The nanobody covered a surface made largely of loops on 7-carboxy-7-deazaguanine synthase from a Gammaproteobacteria bacterium. This patch offered hydrophobic side chains, positive charges and exposed backbone groups.

Target sequence: MNISELFHSIQGEGHLTGKPMFFIRTQGCSVKCPIREVCDQPESLGFKGGTRYTPAELAALALAAVGPRGWVSITGGEPLEQSDFDELVIACRQADLFINVQTSGLKRVNAPWDWCTVSPKAPVAQLQLLFAQELKVVFTGQSLAVLTDYYQQFSASNYYLQPCWRDGGCNTQETLDKVYELNRLGMQWEFSAQWHKYLGVR

Starting nanobody: QVQLQESGGGLVQPGGSLRLSCIASGRTDSIFLLGWFRQVPGKERTFVSGIQWFDGETYYVNSVKGRFTISRDRAKNTVYLQMNSLKPEDTAVYYCAADLLGEQGYYWGQGTQVTVSS

Backbone model:
Amino acid sequence: MNISELFHSIQGEGHLTGKPMFFIRTQGCSVKCPIREVCDQPESLGFKGGTRYTPAELAALALAAVGPRGWVSITGGEPLEQSDFDELVIACRQADLFINVQTSGLKRVNAPWDWCTVSPKAPVAQLQLLFAQELKVVFTGQSLAVLTDYYQQFSASNYYLQPCWRDGGCNTQETLDKVYELNRLGMQWEFSAQWHKYLGVR
Amino acid sequence: QVQLQESGGGLVQPGGSLRLSCIASGRTDSIFLLGWFRQVPGKERTFVSGIQWFDGETYYVNSVKGRFTISRDRAKNTVYLQMNSLKPEDTAVYYCAADLLGEQGYYWGQGTQVTVSS
Repeated sequence: MNISELFHSIQGEGHLTGKPMFFIRTQGCSVKCPIREVCDQPESLGFKGGTRYTPAELAALALAAVGPRGWVSITGGEPLEQSDFDELVIACRQADLFINVQTSGLKRVNAPWDWCTVSPKAPVAQLQLLFAQELKVVFTGQSLAVLTDYYQQFSASNYYLQPCWRDGGCNTQETLDKVYELNRLGMQWEFSAQWHKYLGVR
Repeated sequence: QVQLQESGGGLVQPGGSLRLSCIASGRTDSIFLLGWFRQVPGKERTFVSGIQWFDGETYYVNSVKGRFTISRDRAKNTVYLQMNSLKPEDTAVYYCAADLLGEQGYYWGQGTQVTVSS
């Protein structure tokens, strides 16, 4: 797998907020990272921003960091684009670790993870994942219709709206107002903060 | 490499009930999830409900929660959709779908018509 960063911290977002985790951030075909746009490169050259690890190496690092029955969070660009993603999930389970996956939902891989968080970047009709434990939408001003479509057409146990961070701040109040608006229509959306940014951890 | 056969569709009045069945055959040892989609003419297929094959975890879209119940019989390679309190909005062709480990895309049944009309 091509890895951008490895670190341990707390989960600062969504339903698993406060859980200690080992974070595996994949270096994927991230859309339009401005400093890392490499056109006409072979697929192997798309890993220049990252370091290669085997699934077994990553599971061993995770186990050393969090211990047995600890949590691993697999995130990044799009972790489901990594060809050995399912091997990583298997290796982590064999190490007695719990697995959180954070994905856009634009790819689908069938692997025995414990908790999937889908953060959609496209309309619900374009998603390949149709259900997860958690749908977490970063609020960039999406319409009521778009957010209602996610709620009605994507099966999740938990629906979160999360403020969008920019240089110097975020749209916290607009996001909270939208949560109230959605819930007045009979939906059950929750607010997700990025606590790690307020706490000054990774 | 998996074949799916639906049954149990039909005509029913509002408030009525139907039970759909889907029998899987062929490469059933790789099934990760069995479930149901529905399609109204002129629209895309939409997810309704699914069940993970080995652990029994169930998923429902919000429009059917509390009215529809998905279940499985692993010995018969069969998934069921119990549809209660049916509404005219539930009128659609219902497709059984199989999601297999290590593969992209769903395997589909031929569909069974459900019509809710007075």

Residues are numbered sequentially along each chain, without an antibody numbering scheme. Initially, the binder's framework, CDR1 and CDR2 gathered around target Leu130 and Phe131, while CDR3 met target Arg108 and Asn110. Each round mutated the baseline, the best binder found so far. All structures and changes in binding were computational predictions, untested by experiment.

## Round 1: Q52R and Y59I

Together, Q52R and Y59I scored above the starting design and formed the new baseline. Binder Gln52 had only grazed target Phe131, whereas the longer arginine lay against it and hydrogen-bonded to the backbone of target Trp113. Ile59 kept the tyrosine's contact with Phe131. The added bond may have helped, although neither mutation was tested alone.

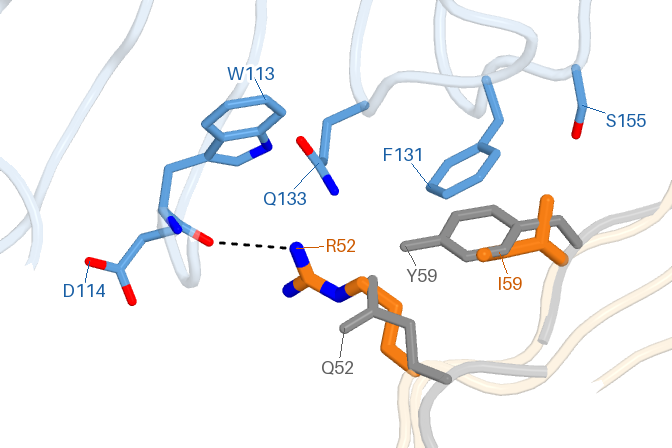
Q52R and Y59I near target Trp113 and Phe131, with old side chains gray, new ones orange and target residues blue. Here and below, any dashes link polar atoms that lie close in one sampled model; the text counts only contacts that most of the models share.

## Round 2: I59Y and G105P

The pair I59Y and G105P was computed to be strongly favorable and was carried forward. Where isoleucine had met only target Phe131, the restored tyrosine also reached Ala132 and hydrogen-bonded to Gln133. Binder Pro105, like glycine, scarcely met target Arg108, but it may have stiffened CDR3, where Gln104 gained a backbone hydrogen bond to that arginine.

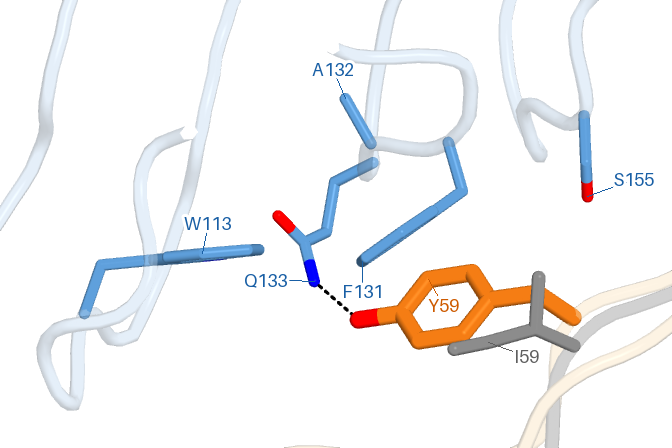
I59Y beside target Phe131, Ala132 and Gln133.

## Round 3: Y59T and D99E

With Y59T and D99E, the design scored far below the baseline. Threonine kept target Phe131 and bonded to Ser155, but gave up Ala132 and Gln133. Glutamate preserved the salt bridge to target Arg108 but lost the hydrogen bond to Asn110, suggesting that length mattered as well as charge.

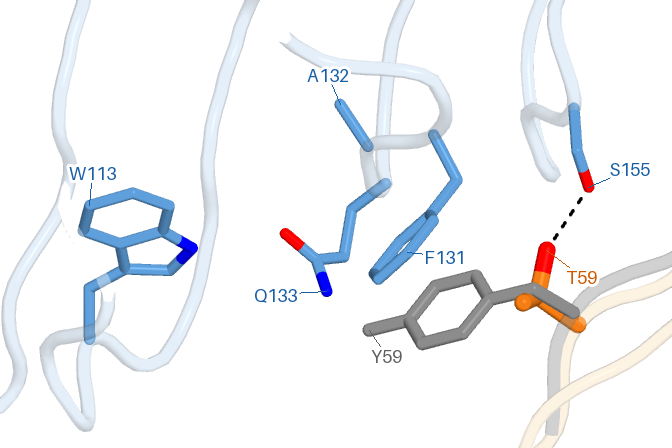
Y59T among target Phe131, Gln133 and Ser155.

## Round 4: D99S and Y106L

Combining D99S with Y106L was computed to be strongly unfavorable. The small, neutral serine lost both the salt bridge to target Arg108 and the hydrogen bond to Asn110. Binder Leu106 still rested against Arg108, so the missing carboxylate seemed the likelier cause.

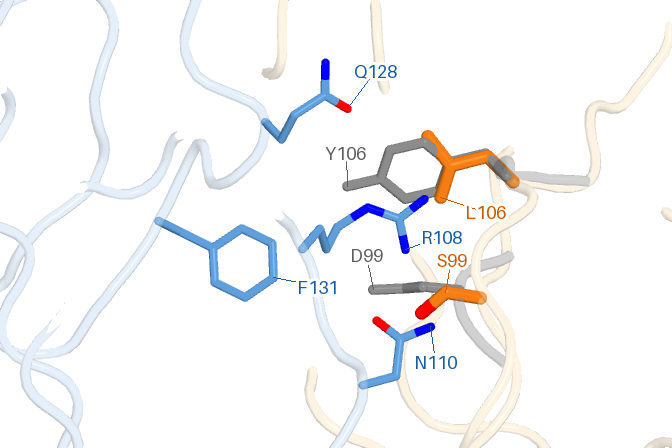
D99S and Y106L near target Arg108 and Asn110.

## Round 5: R52L and Y59W

The R52L and Y59W variant scored below the baseline. Leucine touched target Phe131 but could not hydrogen-bond to the Trp113 backbone. Tryptophan spread onto target Ser155 and Ala156 yet lost the bond to Gln133, and binder Lys65 lost its bond to Ala156. Broader packing apparently did not repay these polar losses.

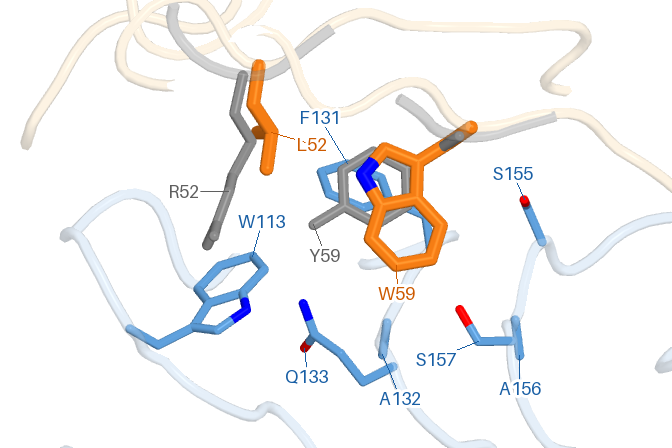
R52L and Y59W with target Trp113, Phe131, Gln133 and Ala156.

## Round 6: L101T and E103T

Introducing L101T and E103T was computed to be roughly neutral, and the baseline stayed. Binder position 101 remained at the margin of the interface. Position 103 exchanged a backbone hydrogen bond to target Asn110 for packing against Val109, possibly an even trade.

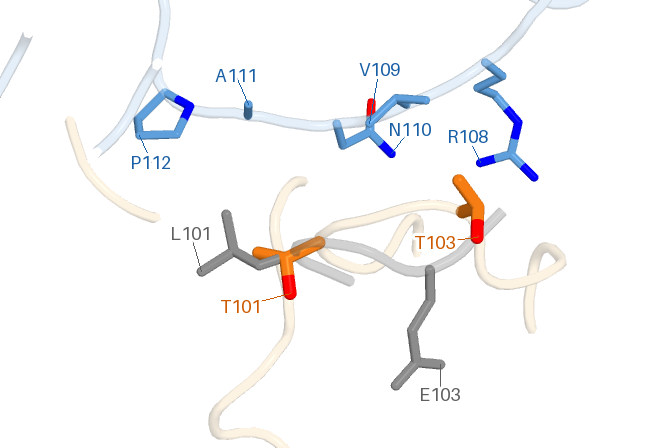
L101T and E103T along target Val109, Asn110 and Pro112.

## Round 7: R52T and E57H

R52T with E57H scored about level with the baseline and was not retained. The hydrogen bonds from binder Arg52 to target Trp113 and from binder Glu57 to target Gln133 both disappeared, suggesting that neither was essential.

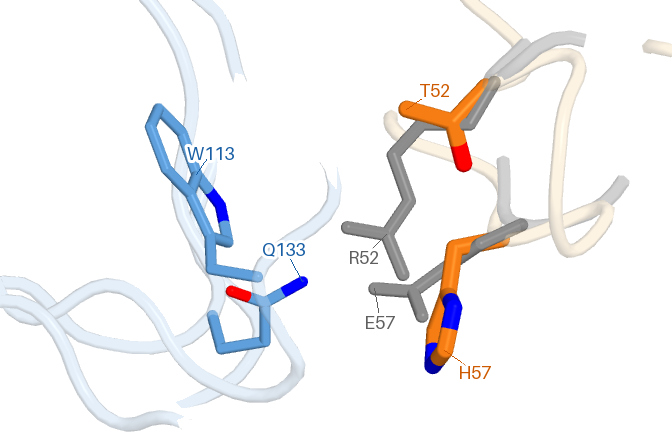
R52T and E57H near target Trp113 and Gln133.

## Round 8: R52W and Y106E

A variant bearing R52W and Y106E scored far below the baseline. Binder Arg52 had bonded to target Trp113, and binder Tyr106 had lain against target Arg108. The mutant could not be placed reliably on the target, so its contacts offered no explanation.

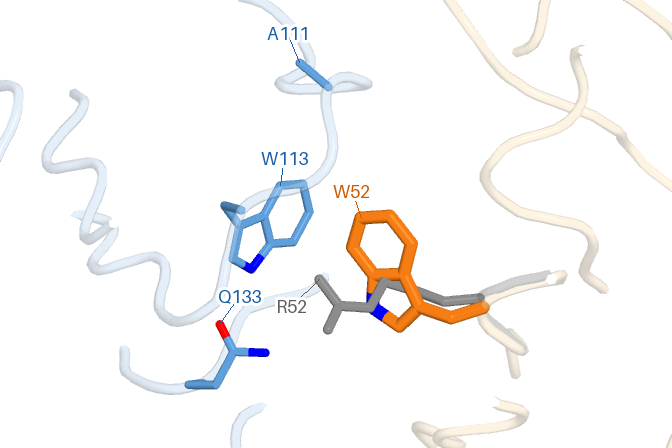
R52W, laid onto the earlier design's pose, near target Ala111, Trp113 and Gln133.

## Round 9: R52M and Y106F

The mutations R52M and Y106F were computed to be highly unfavorable together. Methionine replaced the hydrogen bond to target Trp113 with nonpolar contact, while phenylalanine kept a ring against target Arg108. Since that bond had been lost harmlessly in round 7, the contacts did not explain so large a drop.

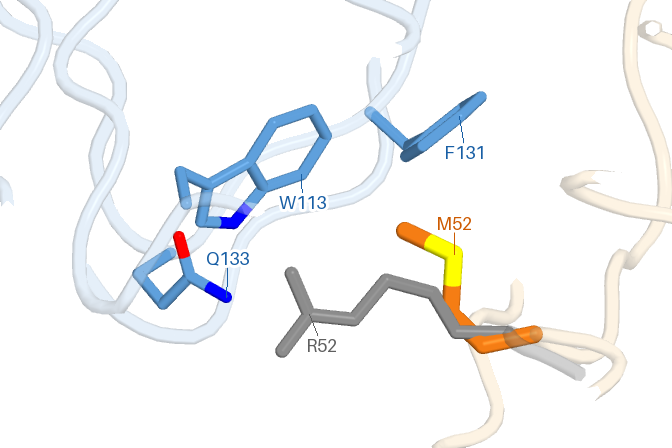
R52M beside target Trp113, Phe131 and Gln133.

## Round 10: F32Y and G102Q

Paired with G102Q, F32Y scored below the baseline. The tyrosine gained a hydrogen bond to the backbone of target Ala111 but lost the phenylalanine's packing against Trp113 and Phe131. Binder Gln102, like glycine, only brushed target Asp86 and Asn110. Either lost packing or reduced loop flexibility could have been responsible.

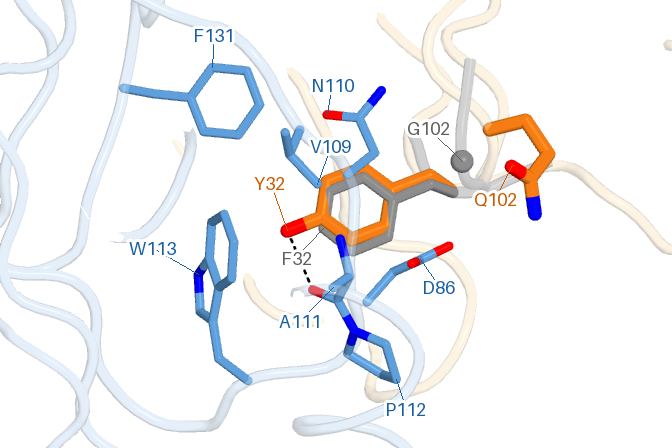
F32Y and G102Q with target Asp86, Asn110, Ala111 and Phe131.

## Round 11: R52K and E103D

The conservative pair R52K and E103D scored on a par with the baseline, which was kept. Lysine lost the hydrogen bond to target Trp113. Aspartate gave up a backbone bond to target Asn110 but formed a salt bridge with Lys107 and touched Val109, perhaps offsetting the losses.

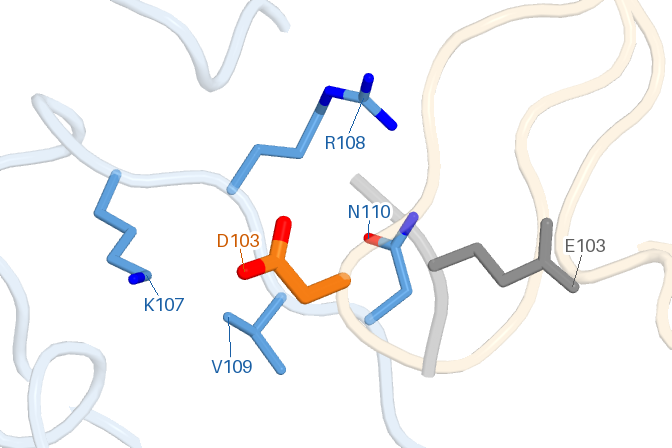
E103D near target Lys107, Val109 and Asn110.

## Round 12: E57S and L101Y

E57S and L101Y were computed to be favorable together, and both entered the baseline. Serine gave up the hydrogen bond to target Gln133. Tyrosine settled against target Ala111 and Pro112, which leucine had only skimmed. Aromatic rings often pack well on proline, making this a plausible, though unisolated, source of the gain.

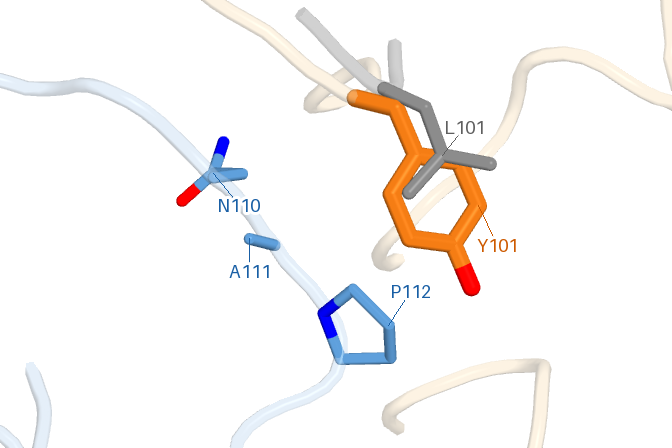
L101Y beside target Asn110, Ala111 and Pro112.

## Round 13: L33E and G102E

The L33E and G102E design scored far below the new baseline. Binder Glu33 still met target Phe131, but placed a charge where leucine had offered a hydrophobic partner. Binder Glu102 lost the glycine's backbone-to-backbone hydrogen bond with target Asn110, and packing by binder Phe32, Tyr59 and Tyr101 thinned. Either mutation could have been costly.

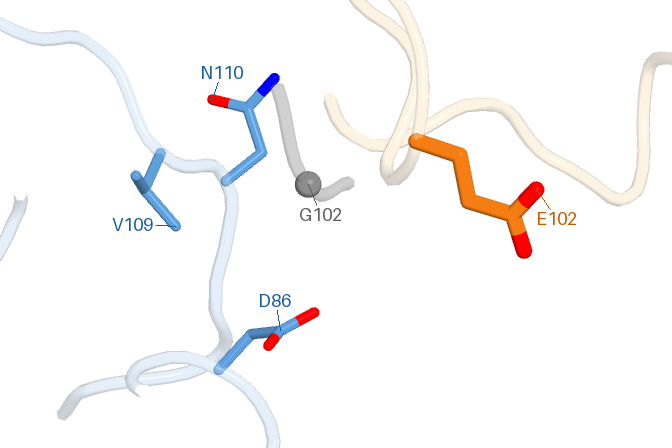
G102E near target Asp86, Val109 and Asn110.

## Round 14: F32Y and D99R

F32Y combined with D99R was computed to be very unfavorable. Binder Tyr32 again lost target Phe131 and bonded to Ala111. Binder Arg99 kept a hydrogen bond to target Asn110, but replaced the salt bridge with a positive charge beside Arg108. Repulsion probably contributed, and binder Tyr101 and Gly102 also lost their contacts.

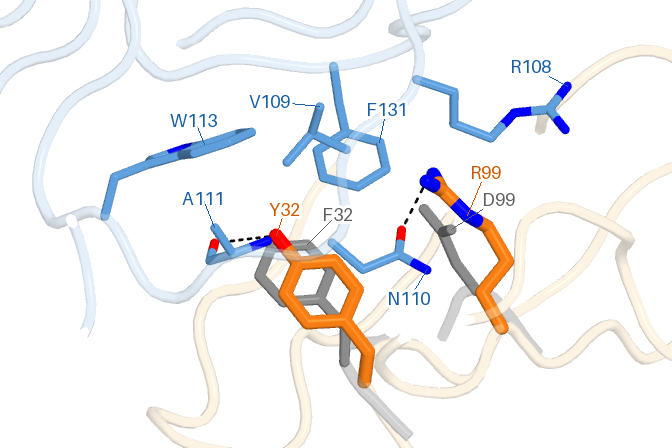
F32Y and D99R with target Arg108, Asn110, Ala111 and Phe131.

## Round 15: F32Y and Y106F

With F32Y and Y106F, the design scored about the same as the baseline and was not adopted. This time binder Tyr32 retained target Asn110, Ala111 and Phe131, while binder Phe106 stayed against target Arg108. This tolerance cast suspicion on R52M and G102Q in rounds 9 and 10, although the baseline had since changed.

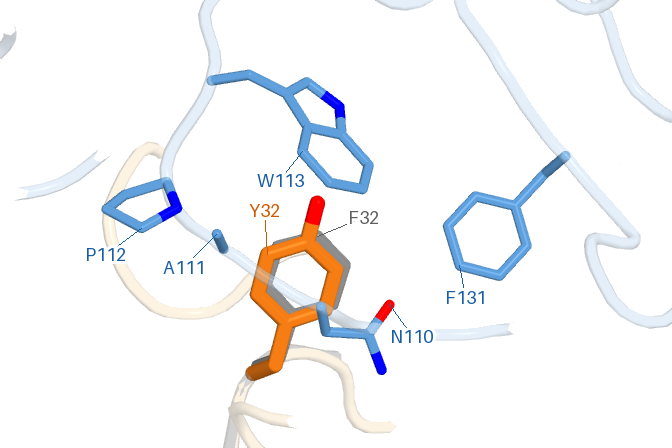
F32Y among target Asn110, Ala111 and Phe131.

## Round 16: F32W and Y101P

The combination of F32W and Y101P scored far below the baseline. Tryptophan reached target Pro112 but left Phe131, and proline abandoned the tyrosine's packing on Ala111 and Pro112. Binder Leu100 and Gly102 both lost backbone hydrogen bonds to target Asn110, suggesting that proline may have reshaped the loop.

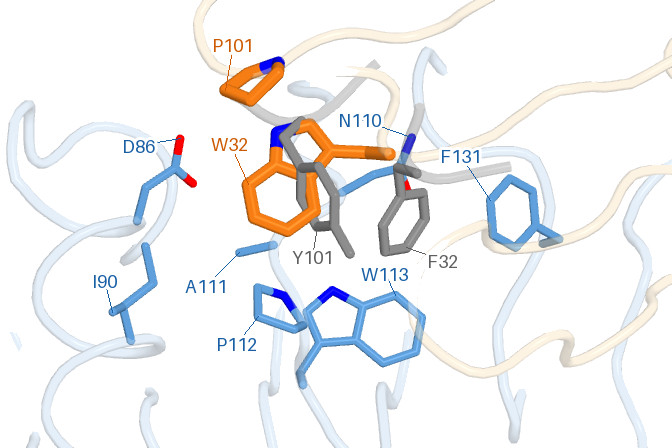
F32W and Y101P near target Asp86, Asn110, Pro112 and Phe131.

## The resulting design and its interface

The best design came from round 12. It carried Q52R, E57S, L101Y and G105P, and scored far above the start in predicted binding.

Final nanobody: QVQLQESGGGLVQPGGSLRLSCIASGRTDSIFLLGWFRQVPGKERTFVSGIRWFDGSTYYVNSVKGRFTISRDRAKNTVYLQMNSLKPEDTAVYYCAADLYGEQPYYWGQGTQVTVSS

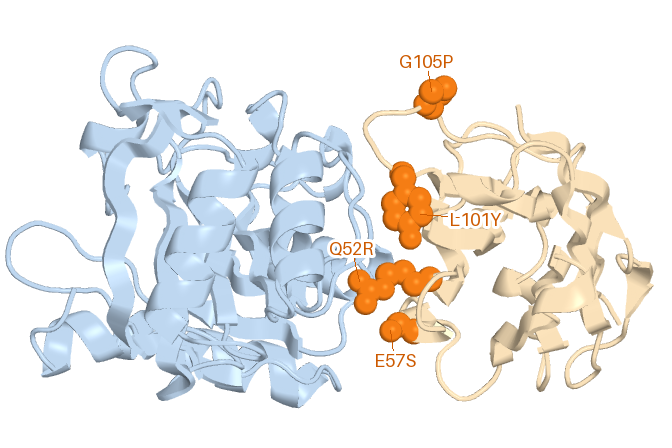
The final complex, with the target pale blue, the binder pale orange and side chains that differ from the start as orange spheres.

The predictions favored a hydrophobic cover over target Leu130 and Phe131, supplied by binder Phe32, Leu33, Phe37, Phe47 and Tyr59. Tyrosine appeared to suit position 59 because it combined packing with a hydrogen bond to target Gln133. Binder Tyr60, Asn62 and Lys65 added framework hydrogen bonds but, like Phe37 and Phe47, were never varied.

Along the target loop from Lys107 to Pro112, the favored binder had a short acid at 99 to engage Arg108 and Asn110, aromatic rings at 101 and 106, glycine at 102 and proline at 105. Binder positions 57 and 103 were more permissive. Position 52 accepted polar arginine, lysine or threonine, whereas every variant with a hydrophobic residue there scored lower.

Because mutations came in pairs, these individual preferences remained inferences. On that basis, the predictions argued against charge at binder position 33, tryptophan at 32, proline at 101, and replacing Tyr59, Asp99 or Gly102.